A glutamine projects from a helix of the target, S-adenosylmethionine decarboxylase from Bacteroidota, and offers its amide for hydrogen bonding beside a patch of leucine, isoleucine and alanine. A 66-residue minibinder is modelled against this site. All structures and outcomes here are computed predictions, and none comes from an assay.

Target: MYQPGLHLICDCLSEETTQLSDFNACQILLNQLIESEGLSKIGEVYHNFPSGGFTGVVCLTESHISIHTWPEFGRITFDVFLSNYQKVNNQIAHRIYAKLIELFNANVIASHEINR

Starting binder: MLLFDVMREERPILLALNKEERKKYAKEIADKYSPEQKEEMAGLAPIFVRKDPKMAAEVAEDILNA

The two are predicted to dock like this:
Amino acid sequence: MYQPGLHLICDCLSEETTQLSDFNACQILLNQLIESEGLSKIGEVYHNFPSGGFTGVVCLTESHISIHTWPEFGRITFDVFLSNYQKVNNQIAHRIYAKLIELFNANVIASHEINR
Amino acid sequence: MLLFDVMREERPILLALNKEERKKYAKEIADKYSPEQKEEMAGLAPIFVRKDPKMAAEVAEDILNA
């Protein structure tokens, strides 16, 4: 039987201009999480925009993580999707979600949990 | 334990130390970690010393040069 993955989707606010303006700390944190949780990274794209903010997308073997920031609005949109194909990764998805909230010192506006 | 968590726990100590004490403390921390881990810790310094960019740069430099 197909086991649906867990997709955590978050819209949040942050006043942490440093974290919102440069992907460096976010990239470091996600690489640490990927390694410590035993996930496998296929590739990633991070880009700092000249006007401020960044986009980041990490492609995992069965999953992805995406982040987009808007310092002019103090806003972050991110999502964590982990499949449950060979093992159950739901707790890992929640841990990554929680660490992203901590990185940005974020206040959640909307949060969605989808099994897919 | 993530290096992110290590830096969070070291933050109160780093903020309480003067410049020379931070150099000594950074060496003690850095002796525990590989060069790759030190690069990661240095990159995290700005988020843990948010309101003092000069101090954040000093902490990062001390970790890398330790």

That glutamine is target Q32. In the starting model it forms hydrogen bonds with the backbone of binder F4, in helix 1, and with binder E40, in helix 3. Each mutant is made from the incumbent, the best design so far, and judged against it. Replacements are always in the binder.

Problem: Is I47->V a gain or a loss for predicted binding?

Solution: Seemingly a loss. In helix 3, I47 rests against target Q19, A25 and L103. Valine is one carbon smaller, and this mutant cannot be placed reliably on the target, so there are no new contacts to explain the result. The starting design remains the incumbent.

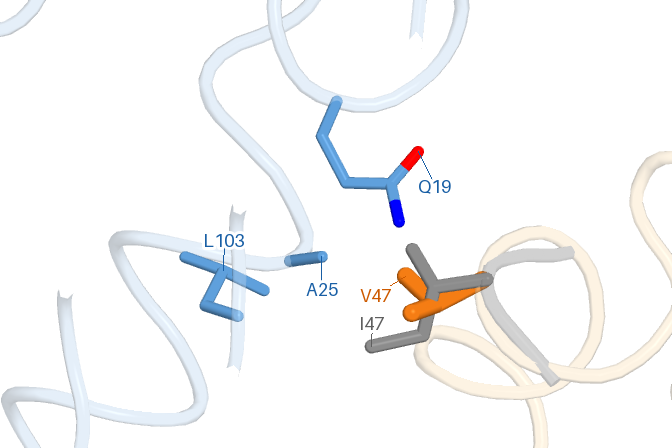
I47->V is laid onto the earlier pose, with the old side chain gray, the new one orange, and target Q19, A25 and L103 blue. Only one of the repeated predictions is pictured each time, with dashes for its possible hydrogen bonds; some don't hold up in repeat predictions, and the text doesn't count them.

Problem: Could L2->F weaken the interaction with the target?

Solution: Yes, it is predicted to. L2, in the loop before helix 1, nestles against target Q32 and L33. With phenylalanine the binder finds no dependable position, perhaps because a broad, flat ring fits this spot poorly.

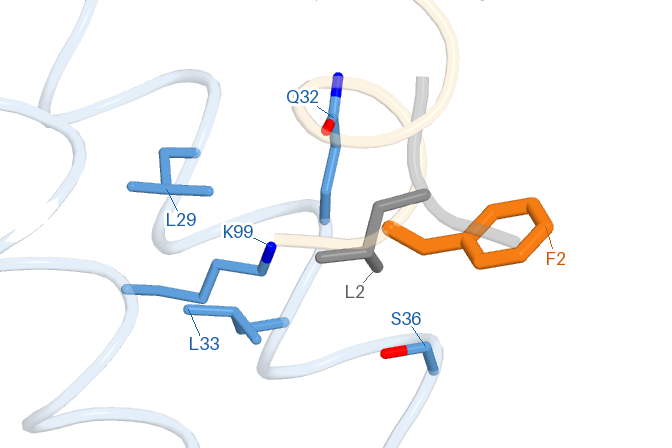
L2->F is overlaid on the earlier pose near target Q32, L33 and S36.

Problem: Might the L2->M mutant be expected to bind more poorly?

Solution: Yes, poorer binding is expected. Methionine is hydrophobic and close to leucine in size, yet the docking again becomes uncertain. Both results suggest that leucine's compact, branched shape is what suits target Q32 and L33.

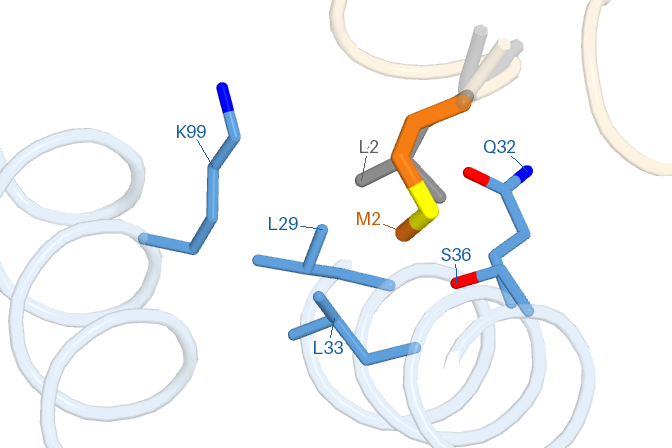
L2->M is overlaid on the earlier pose near target Q32, L33 and S36.

Problem: Does E36->K render the binder less effective?

Solution: No, it is predicted to bind more effectively, and the mutant becomes the incumbent. Position 36, in helix 3, makes no lasting target contact as either residue, and elsewhere binder F4 loses its packing against target K99. The contacts do not explain the gain. Reversing the charge may alter the binder's own stability or its overall electrostatics.

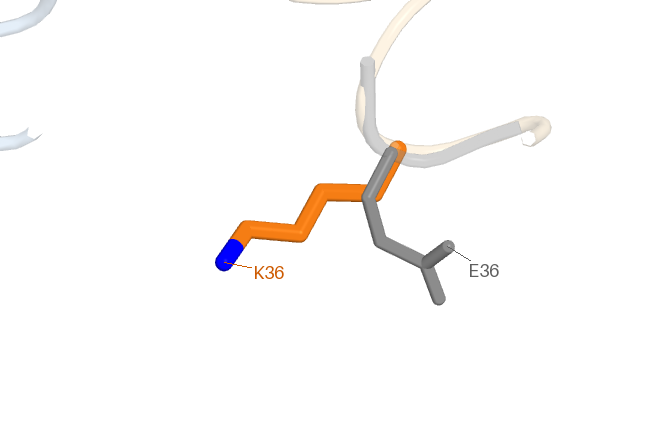
E36->K is shown with no target residue near enough to draw.

Problem: Does D5->E + R8->H improve affinity for the target?

Solution: No, predicted affinity drops sharply. In helix 1, D5 forms a salt bridge with target K99 and R8 with target E102, although each also lies near a like charge. The mutant has no trustworthy placement. A longer acid and a shorter, mostly neutral histidine could upset this pairing, but their effects cannot be separated.

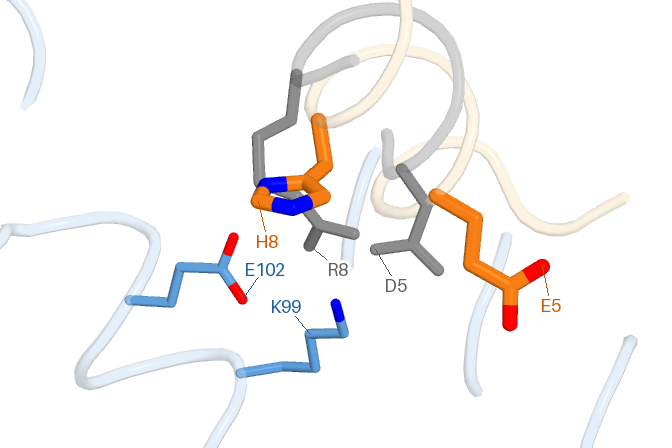
D5->E + R8->H is superimposed on the earlier pose beside target K99 and E102.

Problem: Could D5->Q + E40->S cost the binder some of its grip?

Solution: Yes, the modelled grip loosens greatly, and no clear binding arrangement emerges. Glutamine lacks the charge that D5 offers target K99. Serine is probably too short to stand in for E40, which lies against target I28 and hydrogen-bonds to target Q32. Either replacement could be responsible.

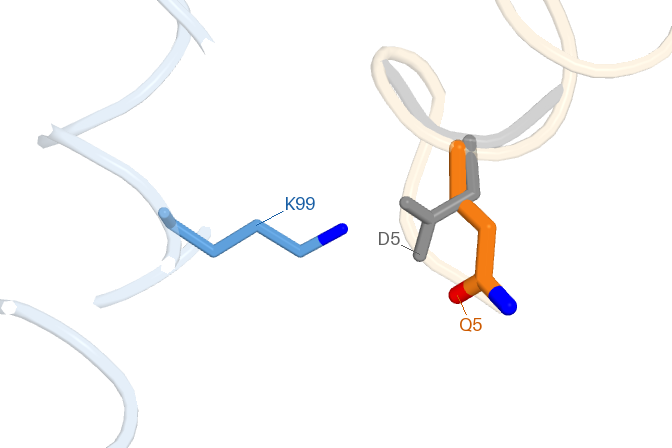
D5->Q is superimposed on the earlier pose beside target K99.

Problem: Is L44->F + R50->H a gain or a loss, in your view?

Solution: A loss, by prediction. L44, in helix 3, contacts target A25 and I28, and phenylalanine extends that reach to target L29 and Q32. In the following loop, R50 lies along target E16 and forms a salt bridge with it, whereas histidine only grazes target E16 and T18. The wider packing may fail to repay the lost charge pair, or the ring may itself be unfavorable.

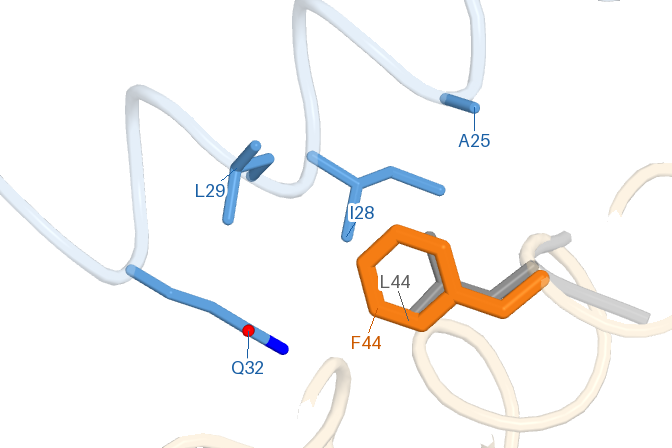
L44->F appears with target A25, I28, L29 and Q32.

Problem: Could P46->L + R50->M weaken the interaction?

Solution: Yes, it is expected to weaken it severely. P46, in helix 3, only brushes target T18, while R50 pairs with target E16. The mutant's placement is uncertain. Methionine cannot form a salt bridge, and leucine frees a backbone that proline restrains, so both may contribute.

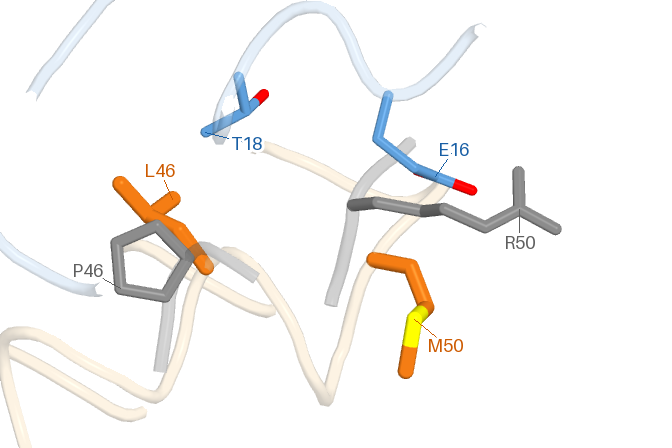
P46->L + R50->M appears with target E16 and T18.

Problem: Might I47->V, made on the incumbent carrying K36, be expected to bind more poorly?

Solution: No, it is predicted to bind far better, and it becomes the incumbent. Here I47 contacts target Q19 and A25, whereas valine meets target Q19 and L103. Binder F4 regains target K99, the backbone of binder P46 hydrogen-bonds to target Q19, and binder R50 hydrogen-bonds to the backbone of target E102. The smaller side chain may let its neighbors settle closer in this background. The same replacement loses without K36, and the contacts do not reveal why.

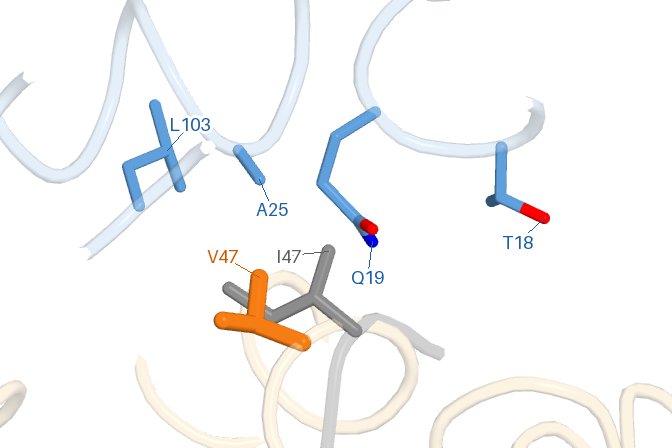
I47->V appears with target T18, Q19, A25 and L103.

Problem: Does L44->V render the binder less effective?

Solution: Yes, it is computed to be much less effective. Leucine covers target A25 and I28, while the valine mutant yields no convincing complex. Valine's shorter reach and weaker preference for helices are plausible causes.

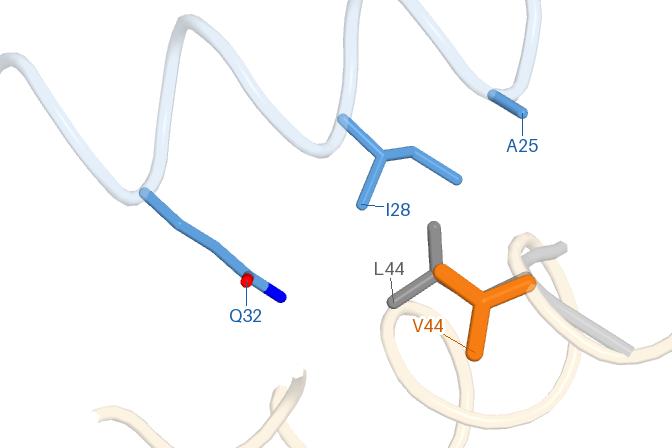
L44->V is laid onto the earlier pose near target A25, I28 and Q32.

Problem: Can you tell whether P46->A improves affinity?

Solution: It does not, and predicted affinity falls steeply. The P46 backbone accepts a hydrogen bond from target Q19. Alanine has the same carbonyl, yet the mutant docks unreliably, which suggests that proline's ring sets the local shape needed to present it.

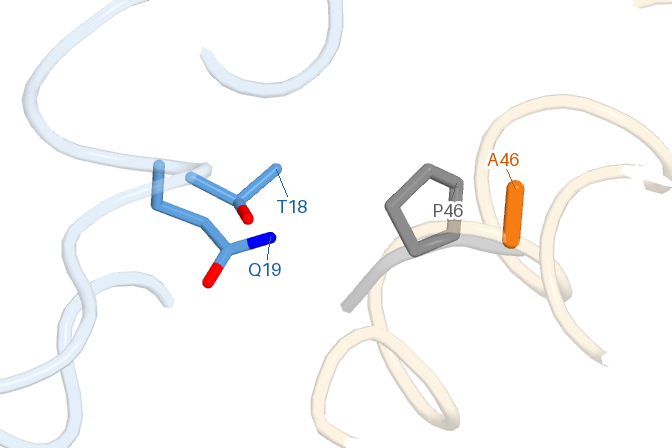
P46->A is laid onto the earlier pose near target T18 and Q19.

Problem: Could P46->D cost the binder some of its grip?

Solution: Yes, the predicted grip is far looser. Aspartate merely skims target T18 and Q19, and the backbone hydrogen bond is gone. With both a small neutral residue and a charged one faring badly, the missing proline is the likely common cause.

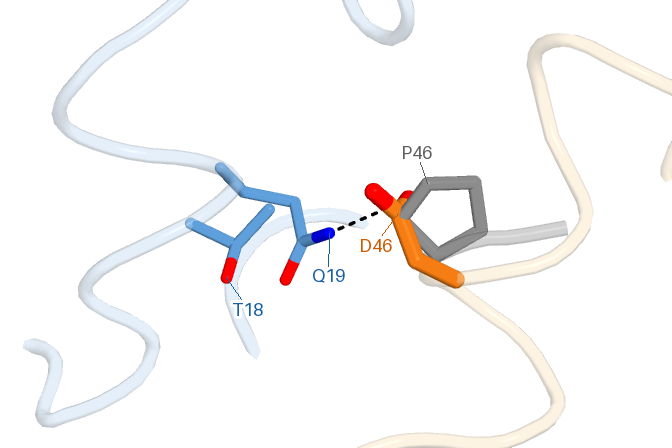
P46->D appears with target T18 and Q19.

Problem: Is D5->Q alone a gain or a loss for binding?

Solution: A large loss is predicted, with no well-defined complex. Glutamine removes the like charge near target E102 but also forfeits the salt bridge to target K99. The attraction appears to be worth more than relief from the repulsion, although the added length may matter too.

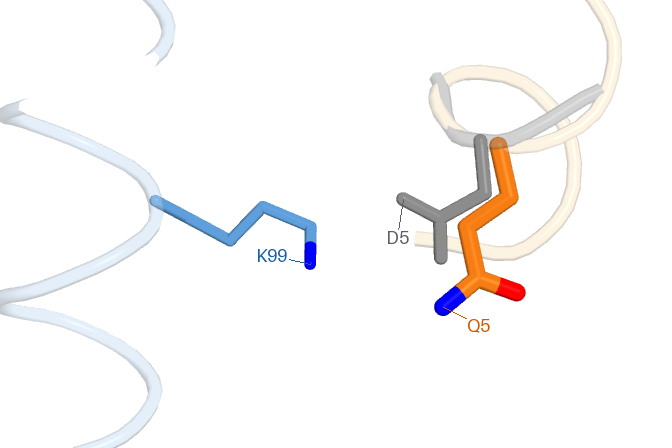
D5->Q is overlaid on the earlier pose beside target K99.

Problem: Could E40->D + V47->L weaken the interaction?

Solution: Yes, a much weaker interaction is expected, and the binder's position is unresolved. Aspartate keeps the charge of E40 but may fall short of target I28 and Q32. Leucine may crowd target Q19 and L103 where valine fits. The blame cannot be assigned to either alone.

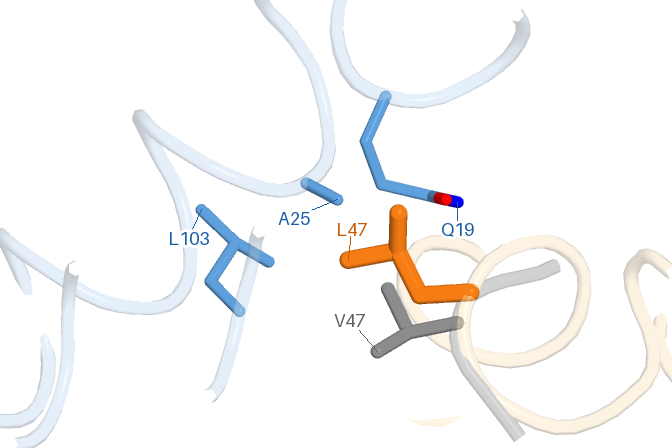
V47->L is overlaid on the earlier pose near target Q19, A25 and L103.

Problem: Might L2->I + F4->H be expected to bind more poorly?

Solution: Yes, far poorer binding is expected, with no credible docking. Besides its backbone bond to target Q32, F4 sits among target L29, K99, E102 and L103. The smaller, more polar histidine probably suits those leucines less well, while isoleucine shifts the branch that L2 presents to target Q32 and L33. Both may play a part.

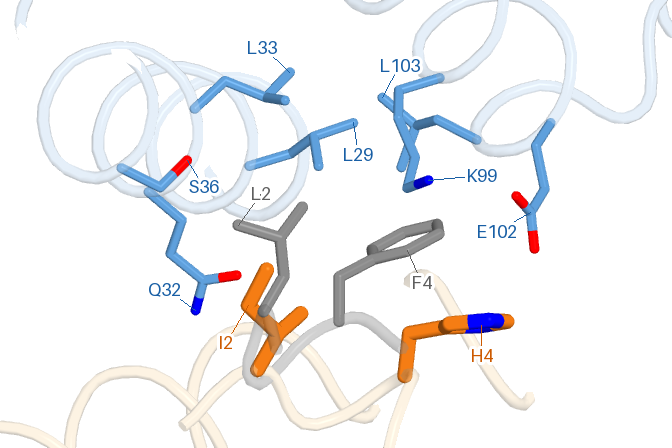
L2->I + F4->H is laid onto the earlier pose among target L29, Q32, L33, K99, E102 and L103.

Problem: Does L3->N + P46->T render the binder less effective?

Solution: Yes, far less effective in the prediction, which leaves its placement in doubt. L3, in helix 1, has only glancing contact with target Q32, while the P46 backbone bonds to target Q19. The result fits the other losses of this proline, though a polar asparagine could also disturb the binder's own packing.

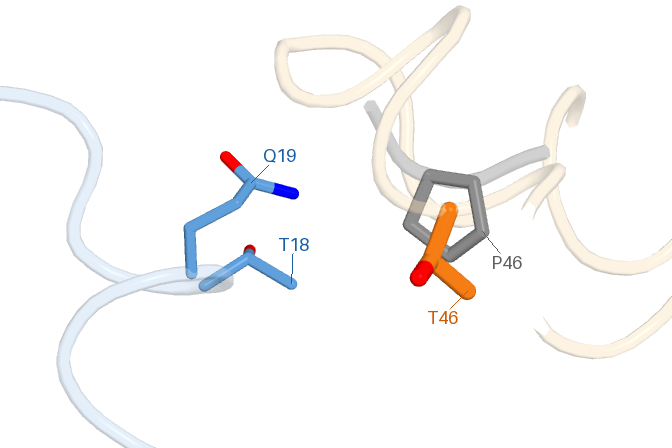
P46->T is superimposed on the earlier pose near target T18 and Q19.

Problem: Does K27->R + D31->K improve affinity for the target?

Solution: Yes, predicted affinity improves, and both replacements pass into the incumbent. They sit in helix 2, where neither position keeps contact with the target before or after, so direct contacts offer no explanation. As with E36->K, the binder becomes more positive, which may help, but neither replacement can be credited alone.

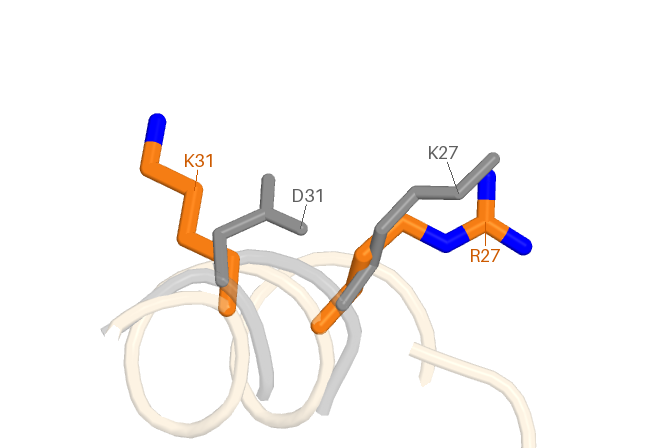
K27->R + D31->K is shown with no target residue near enough to draw.

Problem: Could L44->M cost the binder some of its grip?

Solution: Yes, the modelled grip loosens. Methionine keeps target I28 but trades target A25 for Q32, and binder R50 loses a hydrogen bond to target Q19. Leucine's branched tip may seat helix 3 better than a flexible, unbranched chain does.

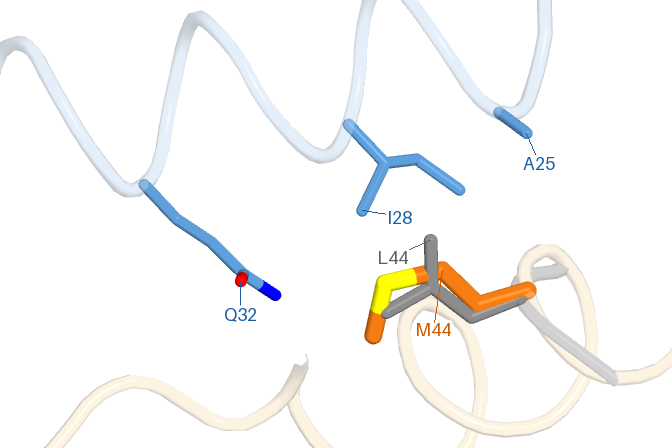
L44->M appears with target A25, I28 and Q32.

Problem: Would you call L44->F + E61->K a gain or a loss?

Solution: A heavy loss, as computed. L44 lies against target A25 and I28, E61 in helix 4 has no persistent target contact, and the mutant cannot be positioned with confidence. The ring may be too bulky, but phenylalanine is again paired with another replacement, so the charge reversal could share the blame.

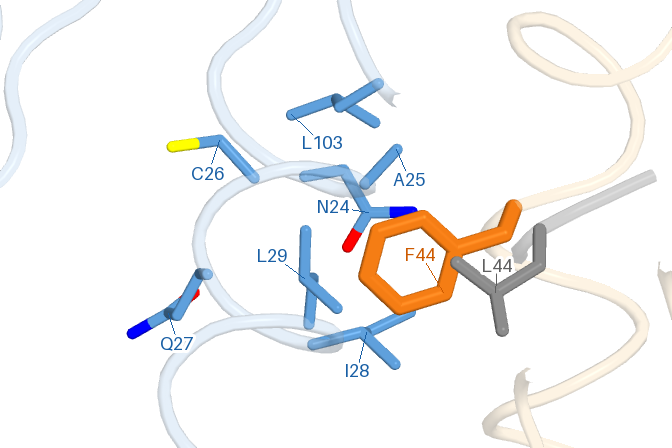
L44->F is laid onto the earlier pose near target A25, I28, L29 and L103.

The best design overall carries K27->R + D31->K + E36->K + I47->V. It is predicted to bind far better than the start, and its interface is modelled with confidence.

Final binder: MLLFDVMREERPILLALNKEERKKYAREIAKKYSPKQKEEMAGLAPVFVRKDPKMAAEVAEDILNA

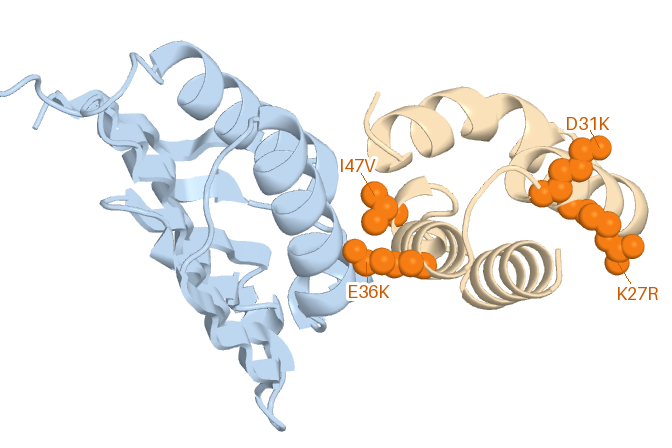
The whole final complex shows the target in pale blue and the binder in pale orange, with side chains that differ from the start as orange spheres.

The predictions favor a binder that meets this target's helices with closely fitted hydrophobic side chains. That means leucine at position 2 against target Q32 and L33, and leucine at 44 against target A25 and I28. Valine is favored at 47, against target Q19 and L103, but only in the background carrying K36. Binder F4 beside the target's leucines and binder E40 at target I28 and Q32 also appear worth keeping, though the evidence for them comes from paired replacements.

Around that patch, the models favor complementary charges: binder D5 for target K99, binder R8 for target E102, and binder R50 for target E16, with both arginines likewise tested only in pairs. In the final model R50 also hydrogen-bonds to target Q19 and to the backbone of target E102 and L103. Proline is preferred at position 46, where its backbone engages target Q19. Away from the interface, K36 and the R27 and K31 pair are favored, without showing that positive charge helps everywhere.

The predictions argue against removing the proline, neutralizing the salt bridges, or exchanging the leucines at 2 and 44 for other hydrophobic residues, even ones of similar size.